Student: The target is the co-chaperone DjlA N-terminal domain-containing protein from Winogradskyella: MTVALLQHISYLFYAIAKADNTLSMDEYRSLTEILKRHWTSLDEEQIEVITTQFNALQKANRSPESCFDAFIAYVHQHPEEFTKALRTLLLRSANKIAYAFAKMSKNELHYIAKLSLEFKKINT

The starting antibody Fv is: VH: EVQLVESGGGLVQPGRSLRLSCAASGFTFDYHIMHWVRQVPGKGLEWVSGILNNGGLTGYVKSVKGRFTISRDNAKNSLYLQMNSLRAEDTALYYCVKDTDLVIESDYDVSWGQGTLVTVSS VL: DIQMTQSPSTLSASVGDRVTITCRASQSINSDVAWYQQKPGKAPKFLIYKASNLHRGTPSRFSGSGDGTEFSLTISSLQPDDFATYYCLEDKYLAMTFGQGTKVEIK

Predicted starting complex, target first:
Amino acid sequence: MTVALLQHISYLFYAIAKADNTLSMDEYRSLTEILKRHWTSLDEEQIEVITTQFNALQKANRSPESCFDAFIAYVHQHPEEFTKALRTLLLRSANKIAYAFAKMSKNELHYIAKLSLEFKKINT
Amino acid sequence: EVQLVESGGGLVQPGRSLRLSCAASGFTFDYHIMHWVRQVPGKGLEWVSGILNNGGLTGYVKSVKGRFTISRDNAKNSLYLQMNSLRAEDTALYYCVKDTDLVIESDYDVSWGQGTLVTVSS
Amino acid sequence: DIQMTQSPSTLSASVGDRVTITCRASQSINSDVAWYQQKPGKAPKFLIYKASNLHRGTPSRFSGSGDGTEFSLTISSLQPDDFATYYCLEDKYLAMTFGQGTKVEIK
Repeated sequence: MTVALLQHISYLFYAIAKADNTLSMDEYRSLTEILKRHWTSLDEEQIEVITTQFNALQKANRSPESCFDAFIAYVHQHPEEFTKALRTLLLRSANKIAYAFAKMSKNELHYIAKLSLEFKKINT
Repeated sequence: EVQLVESGGGLVQPGRSLRLSCAASGFTFDYHIMHWVRQVPGKGLEWVSGILNNGGLTGYVKSVKGRFTISRDNAKNSLYLQMNSLRAEDTALYYCVKDTDLVIESDYDVSWGQGTLVTVSS
Repeated sequence: DIQMTQSPSTLSASVGDRVTITCRASQSINSDVAWYQQKPGKAPKFLIYKASNLHRGTPSRFSGSGDGTEFSLTISSLQPDDFATYYCLEDKYLAMTFGQGTKVEIK
């Protein structure tokens, strides 16, 4: 995976994690656990790209909506990078983040719903 | 016009199973969370279960967890509730409920069907 | 789990009265409260969303207020059509948590 793809995945994860405008250390640990458990093809340097970008977005207090829109714009520009396997992994990860960070509030579920519909538009 | 038509209710003995269906029309089905809500006649409303637009997330009230399974078929615009190990306290009118649009954030409209009656009695 | 405590459970009133129904959440739910009206033999009718916004078709005599844990529904001048049971609903999460209902009866 490219650095650009990993950074944009961070936008998605941040948008879901920040949707209720709360983020705790326990919820942050949940992100690293999700990456290590389910993103087994990534090495430590690639995981660090995601976590570094996530932390930068949090420090800048970026809005969840702006980050989600940036991710979706990247999907539209690079649909070939979003294979069926990656789309499945992203949706599964998004569900786990929504549960871990905000106990399935509708603010996160809104982003998951839009994500599923955008991925449905990809023919492959 | 939104339409939600429930079916599959009836009289059954405790321990048996039923499958409820809800046929949906008049809206973009896969933009919405869908729910089952039940009401004992003359009593209050109780949420039973909910399901995300893509089917990837579900929730249940504690009393039905492990016994009931919510599902949806977006190609058929249909919502389902599989009810196993039915008990007398499951006796109620079961409503299909369309939650607000998850995609069009300002469209706050919740719609209910007319319900299908489930009676669990010896 | 969130609990919604609604009061009173029954309210007797006359046409023209101002009535207020209250609802308390066990934890903060911001403004994520809806109000429903239900008449016997009918499905619930959506009245108010986000604590204070009238759903289309809700008469202007209905109003809602509140934020955090305490919410109210007010009918400024009760009409014959308003005798019904009213429910508050927490809708912040996937689960829909209802109050127990308030029956508004003719005095």

Tutor: Every structure and binding effect here is computed rather than measured.

Student: Numbering each chain sequentially, is heavy-chain T100Y expected to enhance or reduce affinity?

Tutor: It is expected to enhance it, so this variant becomes the baseline. Thr100, in CDR-H3, has no stable contact with the target, whereas tyrosine packs against target Lys106. An aromatic ring suits lysine's long, positively tipped side chain, which probably outweighs heavy-chain Val103 losing contact with target Lys114.

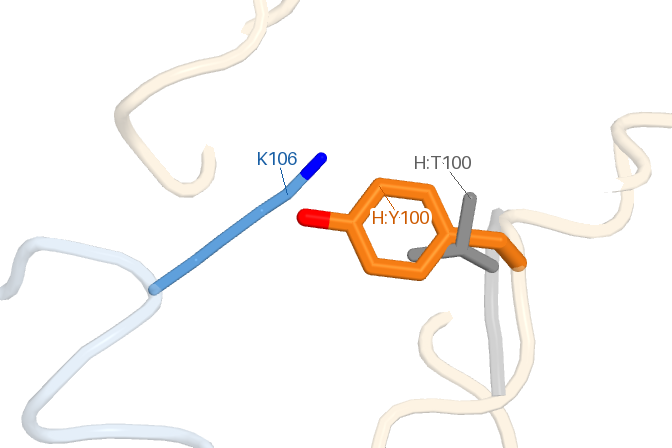
Heavy-chain T100Y beside target Lys106, with the old side chain gray, the new one orange and the target blue. Only one of the repeated predictions is pictured each time, with dashes for its possible hydrogen bonds; the text counts only contacts that most of the models share.

Student: Any binding penalty from heavy-chain D99W?

Tutor: Yes, a large predicted penalty. Asp99 in CDR-H3 forms a salt bridge with target Lys106, while tryptophan finds no lasting contact. Light-chain Asp32 and Asp91 pair with that lysine instead, but apparently cannot compensate. We keep Asp99.

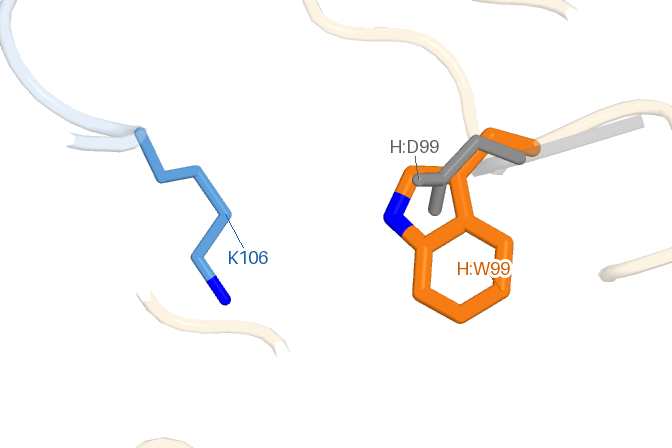
Heavy-chain D99W with target Lys106.

Student: Is it true that heavy-chain E105M would leave binding unaffected?

Tutor: No, predicted binding rises, and this becomes the baseline. Glu105 in CDR-H3 both hydrogen-bonds to and packs against target His110; methionine keeps only the packing. Heavy-chain Val103 gains a backbone hydrogen bond to His110, though it leaves target Leu117. An uncharged side chain may be easier to bury against the histidine ring.

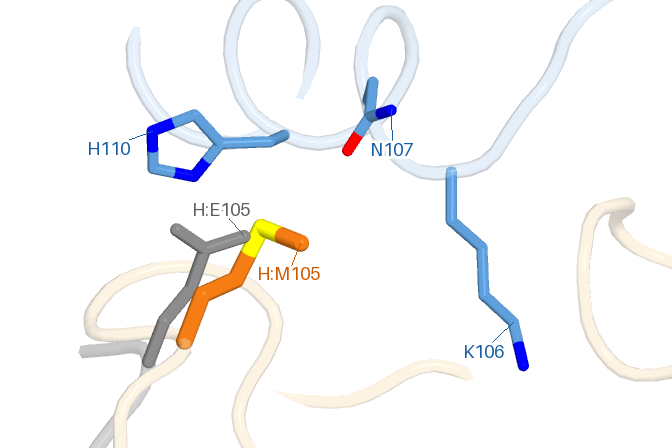
Heavy-chain E105M with target Lys106, Asn107 and His110.

Student: Is heavy-chain N53Y likely to strengthen binding?

Tutor: No, it probably weakens it greatly, so Asn53 stays. Both residues touch target Ala113 from CDR-H2, but with tyrosine, heavy-chain Asp30, Asn54 and Leu102 lose their contacts with target Lys120, Ser116 and Ala113, respectively. The ring seems too bulky to sit against this helix without displacing its neighbours.

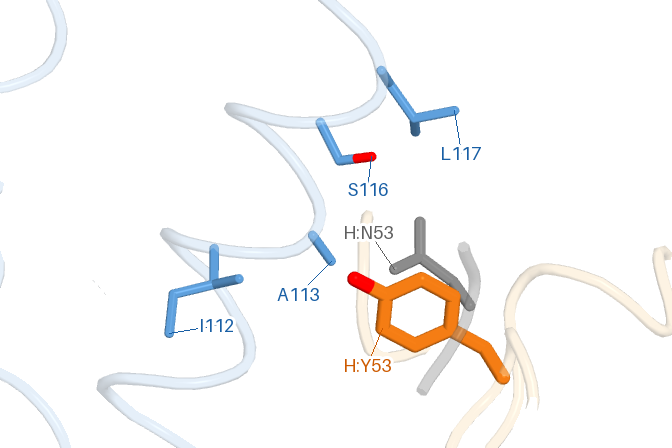
Heavy-chain N53Y with target Ile112, Ala113, Ser116 and Leu117.

Student: Could you tell me whether heavy-chain D30W is likely to hurt the interaction?

Tutor: Yes, it likely hurts it badly. Asp30 in CDR-H1 touches target Leu117 and forms a salt bridge with Lys120. Tryptophan lies across both of those and Ser116, but cannot pair with a charge. Broader packing appears a poor substitute for that bridge, and the baseline stands.

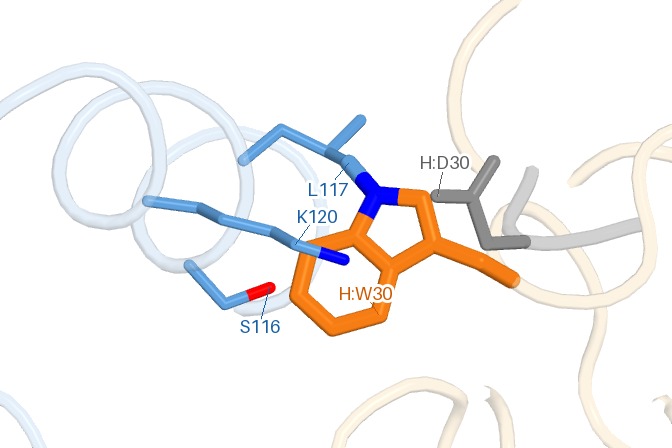
Heavy-chain D30W with target Ser116, Leu117 and Lys120.

Student: Characterise the effect of heavy-chain Y100F together with light-chain D91A.

Tutor: Neutral: predicted binding is about the same, and neither swap is kept. Phenylalanine rests against target Lys106 as tyrosine does. In CDR-L3, Ala91 retains the hydrogen bond that Asp91 makes to that lysine through its own backbone. The tyrosine hydroxyl and aspartate charge both look dispensable, although opposing effects could be cancelling.

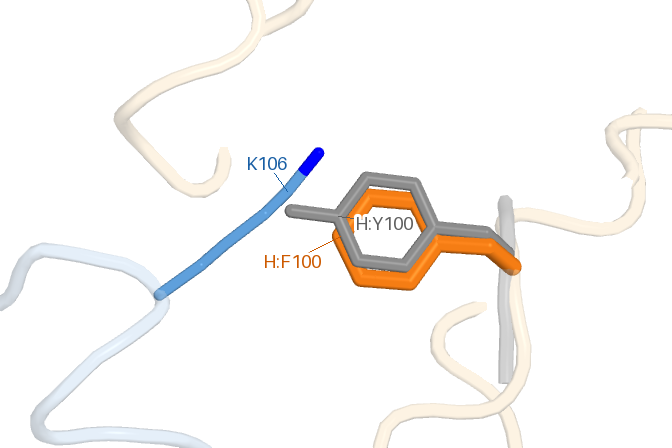
Heavy-chain Y100F with target Lys106.

Student: Are heavy-chain Y31F and L52M together expected to enhance or reduce affinity?

Tutor: They are expected to reduce it, so both are dropped. Phe31 in CDR-H1 preserves tyrosine's packing on target Leu117. In CDR-H2, Leu52 touches target Leu109, and methionine also reaches Ile112 and Ala113. These contacts don't explain the decline, and neither swap can be singled out.

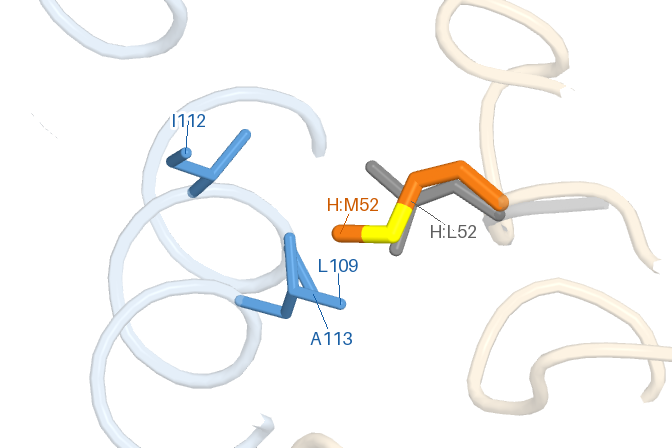
Heavy-chain L52M with target Leu109, Ile112 and Ala113.

Student: Any binding penalty from heavy-chain G56E with L57I?

Tutor: None; the prediction is a bonus, and both enter the baseline. In CDR-H2, Gly56 only grazes target Asn95, and glutamate makes no persistent contact. Leu57 packs against target Met104, while isoleucine adds Asn95 and Ile112. Its branching may fit this partly hydrophobic patch better, but the gain belongs to the pair.

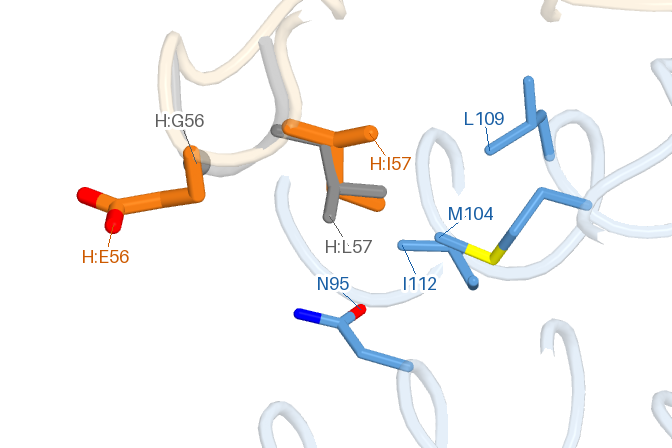
Heavy-chain L57I and G56E with target Asn95, Met104, Leu109 and Ile112.

Student: Would heavy-chain Y31L leave binding unaffected?

Tutor: No, predicted binding drops, so Tyr31 remains. Its ring lies against target Leu117, which leucine scarcely reaches. Heavy-chain Asn53 also loses the hydrogen bond it makes in this baseline to the backbone of target Ala113. Being hydrophobic seems insufficient here without the ring's reach.

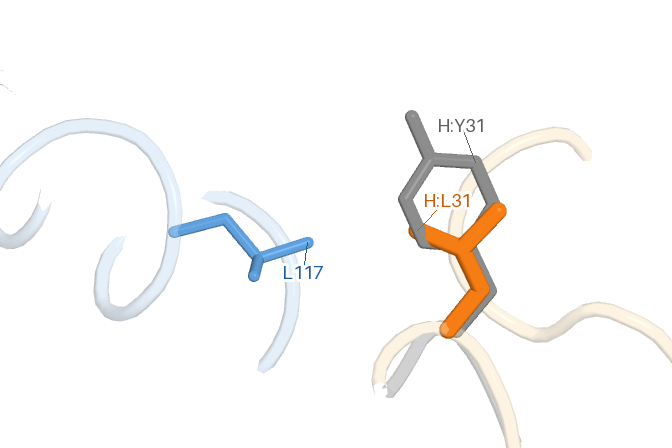
Heavy-chain Y31L with target Leu117.

Student: Is heavy-chain L52Y likely to strengthen binding?

Tutor: No, it probably weakens it considerably. Tyrosine keeps leucine's contact with target Leu109, adds Ile112, and hydrogen-bonds to the backbone of Leu109 and Ala113. However, heavy-chain Asn53 loses its hold on target Ala113, and Asn54 comes away from target Ser116. The larger side chain may make room at the expense of the rest of CDR-H2. Leu52 stays.

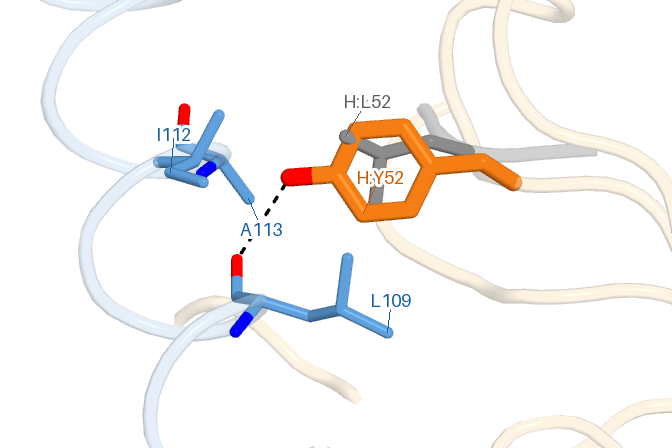
Heavy-chain L52Y with target Leu109, Ile112 and Ala113.

Student: Could you say whether heavy-chain I33A with M105P is likely to hurt the interaction?

Tutor: Yes, it likely does, and the baseline is unchanged. Ile33 in CDR-H1 packs against target Lys106, a contact the shorter alanine loses. Pro105 still touches target His110, as methionine does, but heavy-chain Leu102 stops packing on target Leu109, His110 and Ala113. Proline may reshape CDR-H3, or alanine may leave a gap; this variant cannot separate the two.

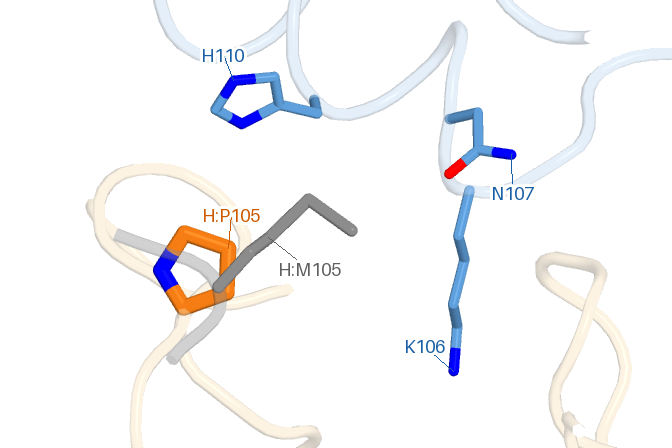
Heavy-chain M105P with target Lys106, Asn107 and His110.

Student: Characterise the effect of heavy-chain Y100N with light-chain L94V.

Tutor: Strongly unfavourable in the prediction, so neither is kept. In the baseline, Tyr100 lies against target Lys106, and Leu94 in CDR-L3 just brushes target Met104 and Leu109. The variant has no reliable modelled binding arrangement, so its contacts cannot be read. Losing the ring is a plausible cause, but valine may contribute.

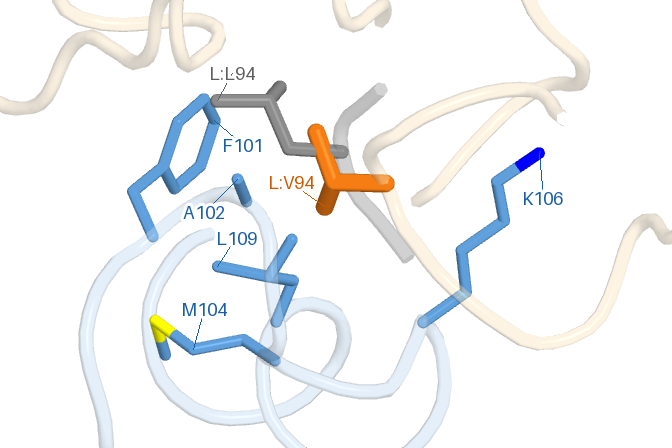
Light-chain L94V with target Phe101, Ala102, Met104, Lys106 and Leu109.

Student: Is heavy-chain N53S expected to enhance or reduce affinity?

Tutor: It is expected to reduce it. Asn53 packs on target Ala113 and hydrogen-bonds to its backbone, whereas serine hardly makes contact. Heavy-chain Leu102 also slips off Ala113. With tyrosine apparently too large and serine too short, asparagine's length and amide seem well matched, and we retain it.

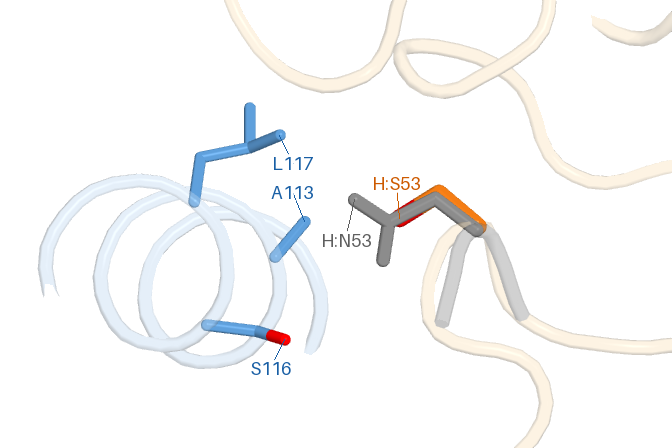
Heavy-chain N53S with target Ala113, Ser116 and Leu117.

Student: Any binding penalty from heavy-chain Y100L?

Tutor: Yes, a steep predicted one, so Tyr100 stays. Leucine still touches target Lys106, but heavy-chain Leu102 loses its packing on target Lys106 and His110, and Asn53 loses its hydrogen bond to target Ala113. Since the phenylalanine variant holds level, a flat aromatic ring probably matters, perhaps both facing the lysine and supporting CDR-H3.

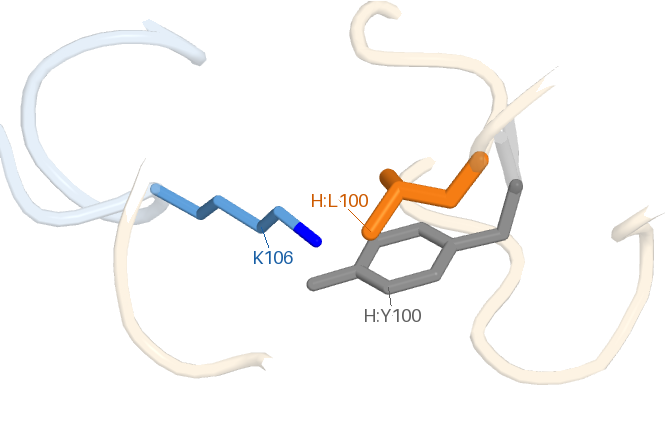
Heavy-chain Y100L with target Lys106.

Student: Is it true that light-chain Y93W would leave binding unaffected?

Tutor: Yes, predicted binding is essentially unaffected, and the baseline keeps tyrosine. Tyr93 in CDR-L3 lies along the target loop at Lys103, Met104 and Ser105. Tryptophan gives up Met104 but hydrogen-bonds to the backbone of target Ala102, which looks like an even trade.

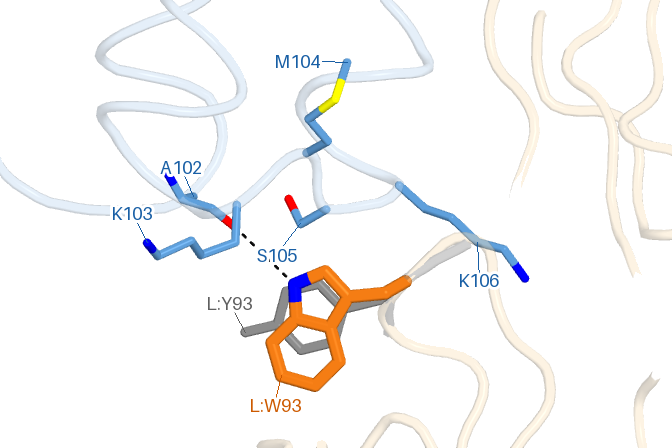
Light-chain Y93W with target Ala102, Lys103, Met104, Ser105 and Lys106.

Student: Are heavy-chain L52V and L102V together likely to strengthen binding?

Tutor: No, they probably weaken it sharply, and both are discarded. Val52 touches target Leu109 as leucine does. Leu102 in CDR-H3 packs against target Lys106, Leu109, His110 and Ala113; valine retains just the Leu109 packing and the backbone hydrogen bond to His110. Heavy-chain Asp30 and Asn53 also lose target Lys120 and Ala113, respectively. Shorter side chains may underfill the centre of the interface, though their separate effects are unknown.

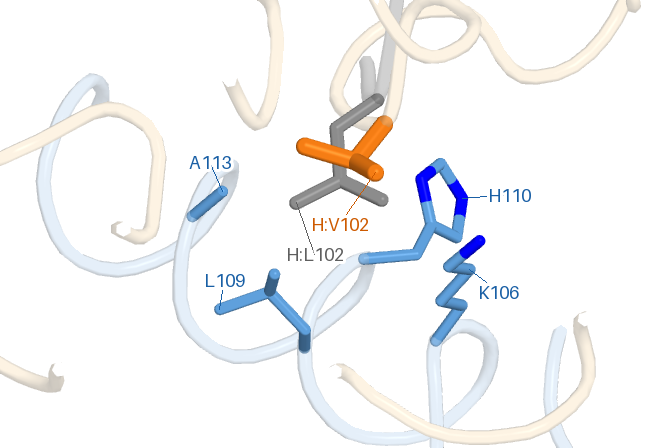
Heavy-chain L102V with target Lys106, Leu109, His110 and Ala113.

Student: Which design is best overall?

Tutor: The baseline carrying heavy-chain G56E, L57I, T100Y and E105M, with the light chain unchanged. It is predicted to bind far better than the start, with a confidently modelled interface. Its sequence is: VH: EVQLVESGGGLVQPGRSLRLSCAASGFTFDYHIMHWVRQVPGKGLEWVSGILNNGEITGYVKSVKGRFTISRDNAKNSLYLQMNSLRAEDTALYYCVKDYDLVIMSDYDVSWGQGTLVTVSS VL: DIQMTQSPSTLSASVGDRVTITCRASQSINSDVAWYQQKPGKAPKFLIYKASNLHRGTPSRFSGSGDGTEFSLTISSLQPDDFATYYCLEDKYLAMTFGQGTKVEIK

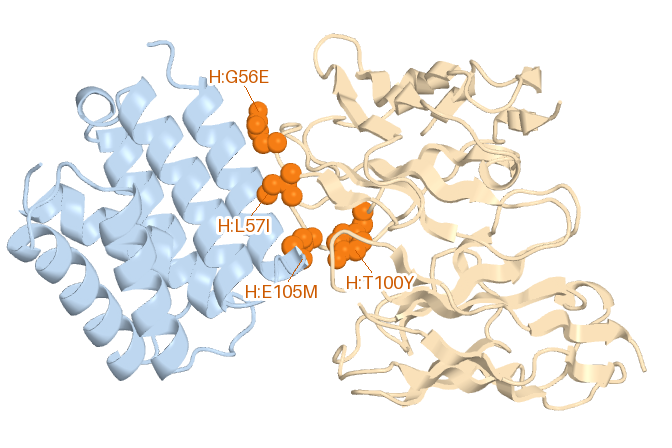
The final complex, with the target pale blue, the binder pale orange and side chains that differ from the start as orange spheres.

Student: What does this target want from a binder?

Tutor: The predictions favour surrounding target Lys106 with an acid at heavy-chain 99, an aromatic ring at 100, and packing from Ile33. Light-chain Asp91 and Lys92 add hydrogen bonds through their backbones, and Lys92 pairs with target Asp20. Either tyrosine or tryptophan at light-chain 93 suits the adjoining target loop.

Along the target helix, they favour heavy-chain leucines at 52 and 102 against Leu109, methionine at 105 against His110, asparagine at 53 against Ala113, tyrosine at 31 against Leu117, and an acid at 30 opposite Lys120. Heavy-chain Ile57, accompanied by Glu56, covers target Asn95, Met104 and Ile112.

They argue against trading the heavy-chain salt bridges for bulk, crowding heavy-chain 52 or 53 with a ring, shortening 53, or replacing the rings at 31 and 100 with leucine. Extra contacts at one position are no help in these models when they cost the neighbouring residues their fit.